User: The target is the CheW-like domain of chemotaxis protein CheA from Cereibacter sphaeroides: VLDGMVVDVGGQTMVVPVSAIVETLRPRPADIHVLGSGDQVVAIRGSLVPIVDCGSIFGFRAPVRSYEESVLLLVETARQKLCALVVDTIHDQRQVVIKGLENGYGRIPGVAAATILGDGRIALIIAPEEAVDIGTS

The starting binder is a nanobody: EVQLVESGGGLVQPGRSLTLSCAASGFTVSRHYMGWYRQAPGKQRELVAAIVYTMIIYADSVKGRFTISRDNAKNSIYLQMNSLRPEDTALYYCARINPGIKGPPADYWGQGTQVTVSS

Where do they meet?

Expert: With each chain numbered sequentially, the binder's CDR2 loop pairs backbones with target Glu102 and Tyr105 and covers hydrophobic Ile108, Ile116, Ile122 and Leu124. Its CDR3 backbone hydrogen-bonds to target Gly11, Thr13 and Arg121. All structures and binding outcomes here are computed, not measured.

User: In the first round, how does swapping binder isoleucine 101 to glutamine affect binding?

Expert: Predicted binding is essentially unaltered, so isoleucine stays. Both residues rest against target Thr13 and His91, though this CDR3 position loses its backbone bond to target Arg121. It appears to tolerate a polar side chain.

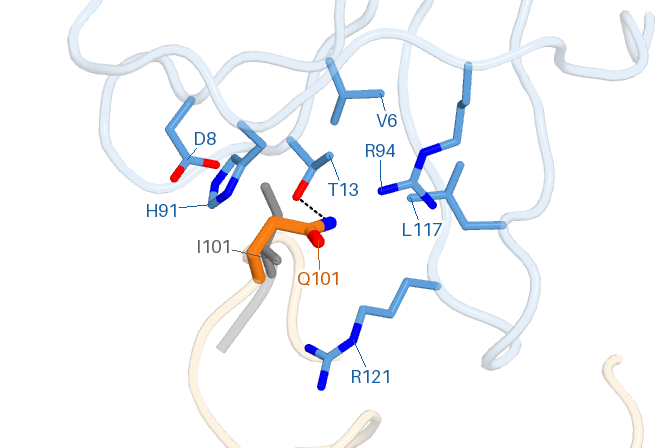
Isoleucine 101 to glutamine, with the old side chain gray, the new one orange and target residues, including Thr13 and His91, blue. Here and below, any dashes link polar atoms that lie close in one sampled model; the text goes by what most predictions agree on, which may be fewer bonds.

User: Would one anticipate a change in predicted binding from threonine 54 to serine?

Expert: Yes, predicted binding is probably weaker, so threonine stays. Serine keeps this CDR2 position's contacts with target Tyr105 and Gly106 and adds a backbone bond to Gly104. Reduced packing elsewhere, against target Ile116 and Ile122, may outweigh that.

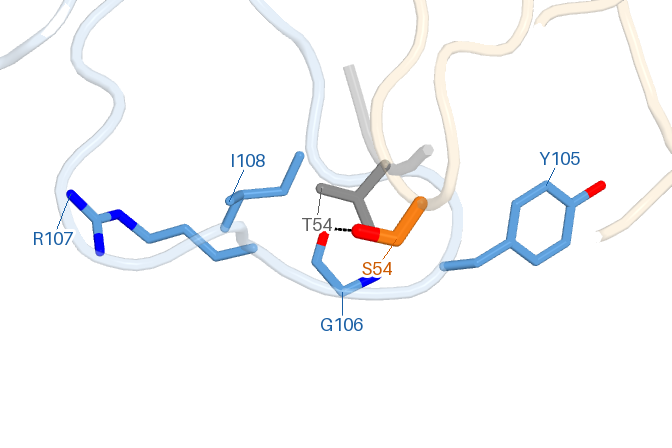
Threonine 54 to serine, beside target Tyr105 and Gly106.

User: Describe the affinity change from tyrosine 33 to asparagine with glycine 103 to aspartate.

Expert: Predicted affinity falls, and both are dropped. In CDR1, Tyr33 hydrogen-bonds to target Gln12 and lies against Ile122, whereas asparagine only grazes Gln12. In CDR3, Asp103 trades target Arg121 for Asp119. Either swap could be responsible.

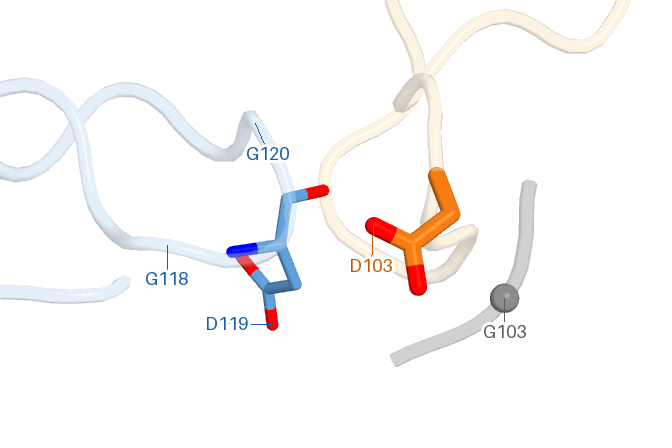
Glycine 103 to aspartate near target Asp119, with the old binder laid onto the new pose.

User: Characterise the effect of tyrosine 58 to valine.

Expert: Modelled binding is about the same, so tyrosine stays. Valine still meets target Glu102 and adds a backbone bond to target Gly100, suggesting that this CDR2 ring is dispensable.

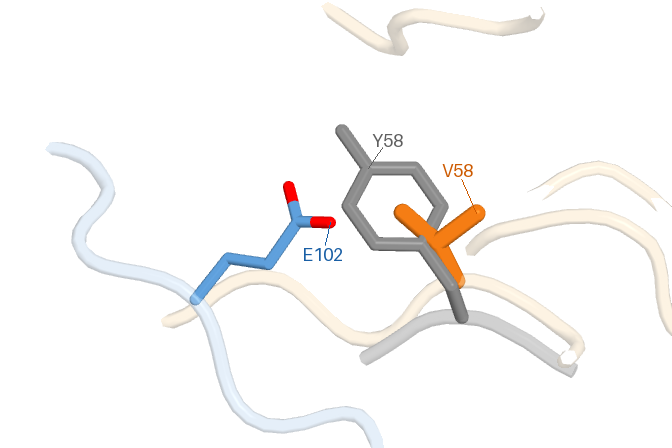
Tyrosine 58 to valine, beside target Glu102.

User: What would one anticipate from valine 52 to phenylalanine with lysine 102 to tyrosine?

Expert: Far weaker binding is predicted, and neither is kept. In CDR2, Val52 nestles against target Ile122 and Leu124, while CDR3's Lys102 merely brushes target Arg121. A ring might overcrowd the hydrophobic patch, but the variant cannot be placed reliably, so the cause is uncertain.

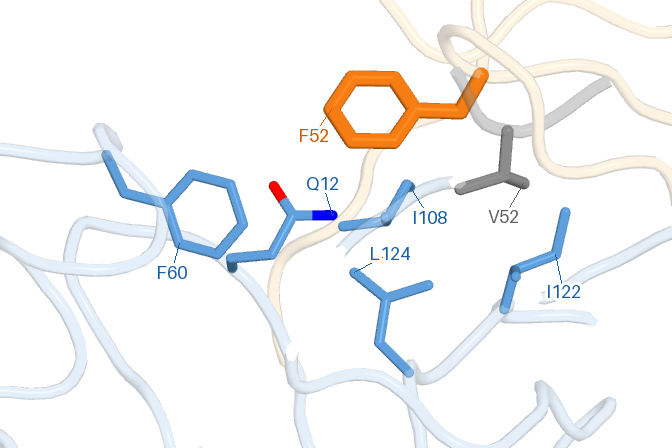
Valine 52 to phenylalanine, near target Ile122 and Leu124.

User: How does affinity respond to threonine 54 to glutamine with asparagine 98 to glutamine?

Expert: Predicted affinity falls, so both are discarded. Gln54 reaches further along the target loop to Arg107 and Ile108, while CDR3 position 98 still only skims target Arg121. Losses elsewhere, including binder Tyr53's hydrogen bond to target Gln12, may offset the added reach.

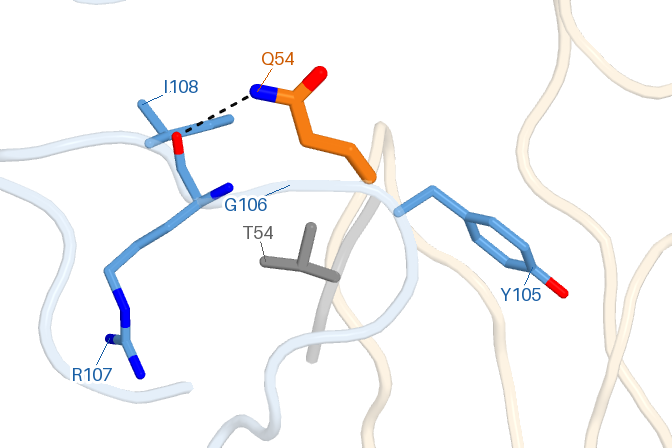
Threonine 54 to glutamine, along target Tyr105 to Ile108.

User: Characterise threonine 54 to valine with isoleucine 56 to lysine.

Expert: Computed binding suffers, and the start remains the best design so far. Val54 bonds its backbone to target Gly106 instead of Tyr105, and Lys56 touches Tyr105 but loses the backbone bond to target Glu102. Together they may disturb how CDR2 aligns with this loop.

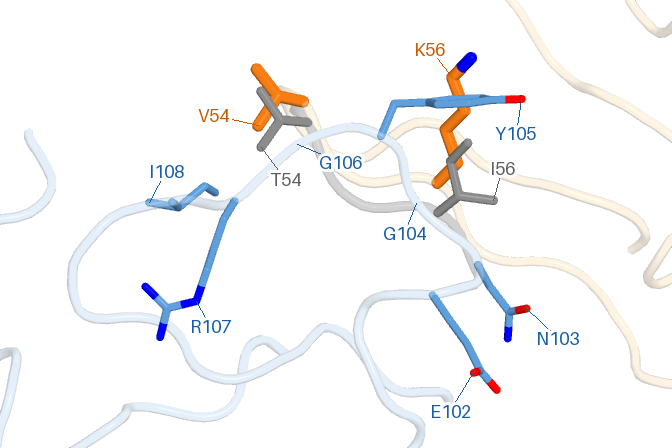
Threonine 54 to valine and isoleucine 56 to lysine, along target Glu102 to Ile108.

User: Would one anticipate any difference from tyrosine 53 to glutamine?

Expert: No, comparable binding is expected, and tyrosine stays. Glutamine preserves CDR2's packing against target Phe60 and Ile108 but loses the hydrogen bond to Gln12, which therefore seems inessential by itself.

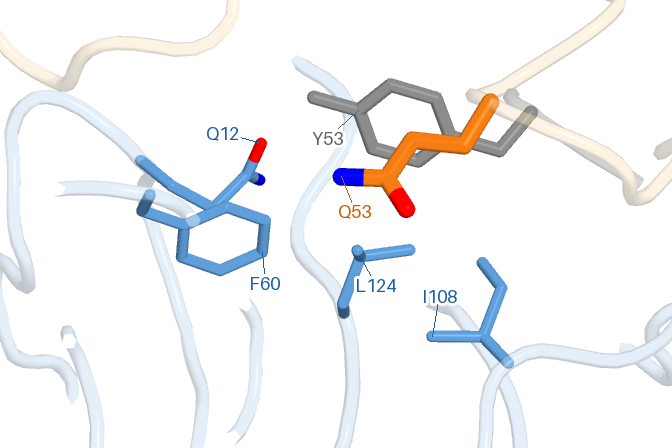
Tyrosine 53 to glutamine, among target Gln12, Phe60 and Ile108.

User: Describe the affinity change from tyrosine 33 to threonine with alanine 59 to tryptophan.

Expert: Predicted affinity rises slightly, and both carry forward. Thr33 gives up target Gln12 and Ile122, while CDR2's Trp59 reaches target Ile116, where alanine has no lasting contact. The large ring may bury hydrophobic surface, though neither swap is tested alone.

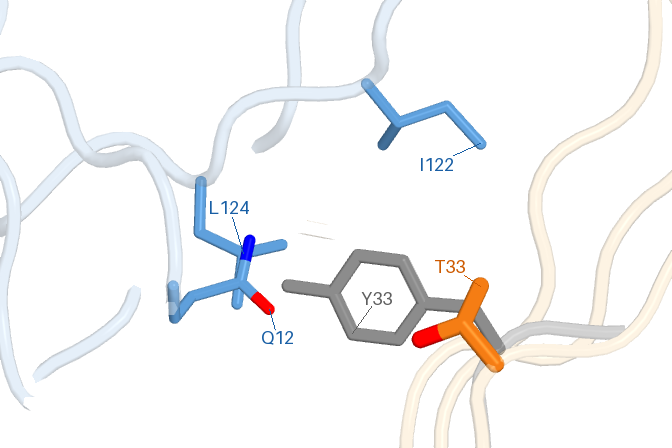
Tyrosine 33 to threonine, near target Gln12 and Ile122.

User: What is the effect of methionine 55 to tyrosine with glycine 100 to lysine?

Expert: Predicted binding suffers relative to the best design so far, so neither stays. In CDR2, Met55 touches target Leu101, Arg107 and Ile108; tyrosine leaves Leu101 but spreads to Val111, Ala114 and Leu124. In CDR3, Lys100 loses glycine's backbone bonds to target Gly11 and Arg121, perhaps because a side chain fits poorly there. Either swap could be at fault.

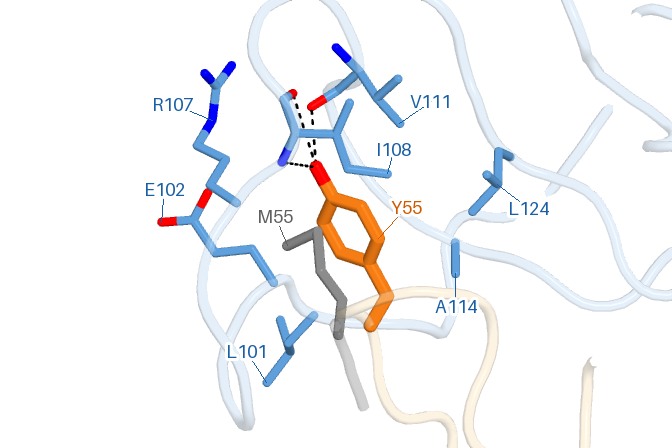
Methionine 55 to tyrosine, among target Leu101, Ile108 and Val111.

User: What would one anticipate from isoleucine 101 to tyrosine with proline 104 to aspartate?

Expert: Comparable binding is expected, and neither is adopted. Tyr101 adds packing against target Val6 and Leu117 and hydrogen bonds to Asp92 and Arg94. Binder Asp104, like proline, hardly reaches target Arg121. These extra CDR3 contacts bring no evident gain.

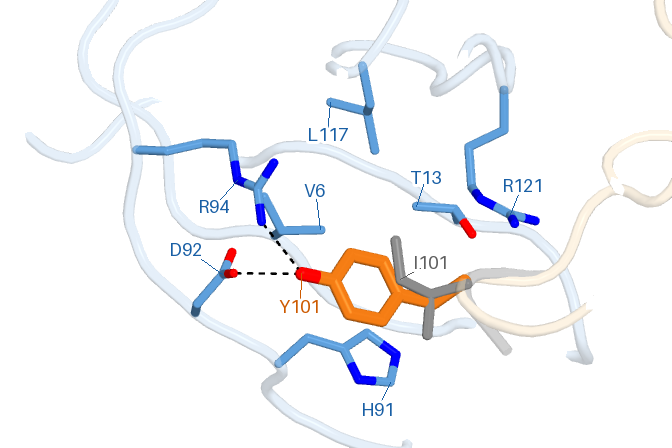
Isoleucine 101 to tyrosine, near target His91, Asp92 and Arg94.

User: How does affinity change with tyrosine 53 to isoleucine and isoleucine 56 to leucine?

Expert: Predicted affinity holds steady, so the pair is set aside. Ile53 keeps target Phe60 and Ile108 but loses Gln12 and Leu124. Leu56 reproduces isoleucine's backbone bond to target Glu102 and its contact with Gly104.

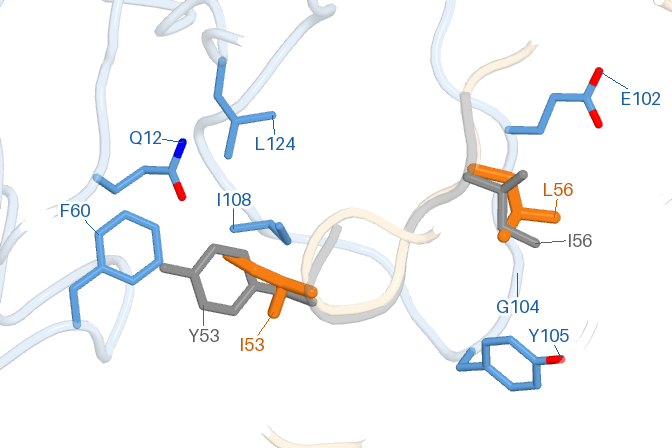
Tyrosine 53 to isoleucine and isoleucine 56 to leucine, near target Phe60, Glu102 and Ile108.

User: Characterise threonine 54 to glycine with isoleucine 56 to leucine.

Expert: Modelled binding improves, and both carry forward. Gly54 sheds threonine's side-chain contacts but keeps the backbone bonds to target Tyr105 and Gly106. Leu56 extends its packing from target Gly104 to Asn103 and Tyr105, and binder Lys63 gains a salt bridge to target Glu102. Glycine's flexibility may let leucine settle closer than in the previous round, although glycine is never tested alone.

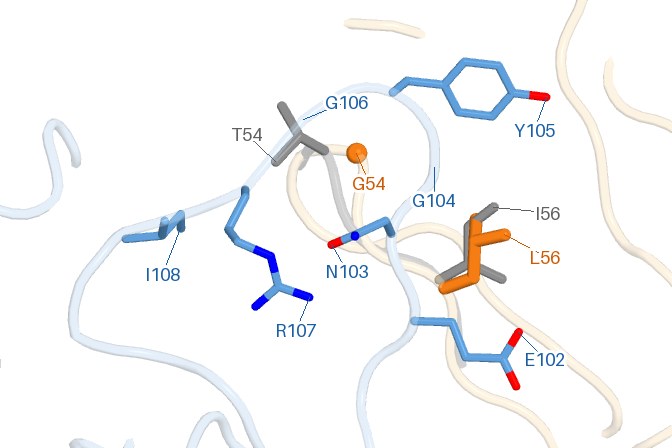
Threonine 54 to glycine and isoleucine 56 to leucine, along target Glu102 to Ile108.

User: Would one anticipate a change in predicted binding from isoleucine 57 to leucine?

Expert: Yes, slightly tighter binding is predicted, and the swap is kept. This CDR2 residue still touches target Lys99 but exchanges Ile116 for Leu101, Ala114 and Ile122. Leucine branches further from the backbone, which may suit that hydrophobic surface.

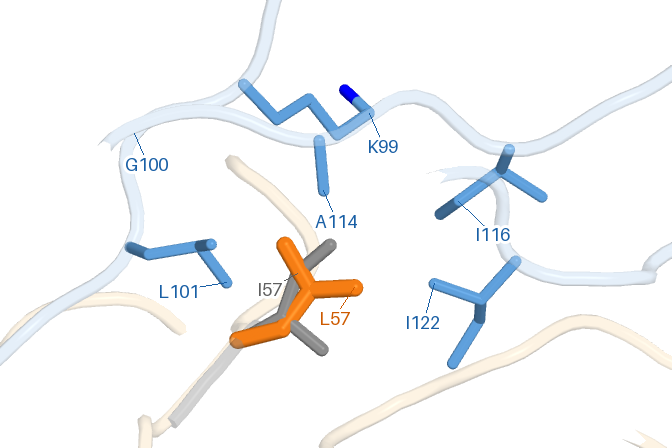
Isoleucine 57 to leucine, among target Leu101, Ala114 and Ile122.

User: Which design is best overall?

Expert: The one carrying Thr33, Gly54, Leu56, Leu57 and Trp59, predicted to bind far better than the start, with a confidently modelled interface: EVQLVESGGGLVQPGRSLTLSCAASGFTVSRHTMGWYRQAPGKQRELVAAIVYGMLLYWDSVKGRFTISRDNAKNSIYLQMNSLRPEDTALYYCARINPGIKGPPADYWGQGTQVTVSS

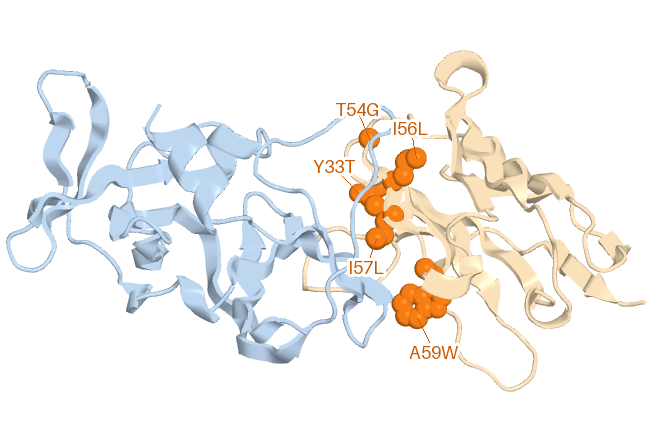
The final complex, with the target pale blue, the binder pale orange and side chains that differ from the start as orange spheres.

User: What does this target want from a binder?

Expert: The predictions favor a CDR2 backbone paired with the target's Glu102 to Gly106 loop, best with binder Gly54 and Leu56 together. Smallness alone does not explain position 54, since serine probably fares worse than threonine. They also favor nonpolar side chains over the target's hydrophobic patch: binder Val52, Met55, Leu57 and Trp59, the last introduced alongside Thr33. Binder Asp60 and Lys63 complement the charges of target Lys99 and Glu102, while CDR3 attaches mainly through its backbone. Binder positions 53, 58 and 101 tolerate varied side chains.

The predictions disfavor added bulk at binder positions 52 and 55, glutamine or valine at 54, lysine at 56, and replacing binder Gly100 or Gly103, though each of these warnings rests on paired swaps.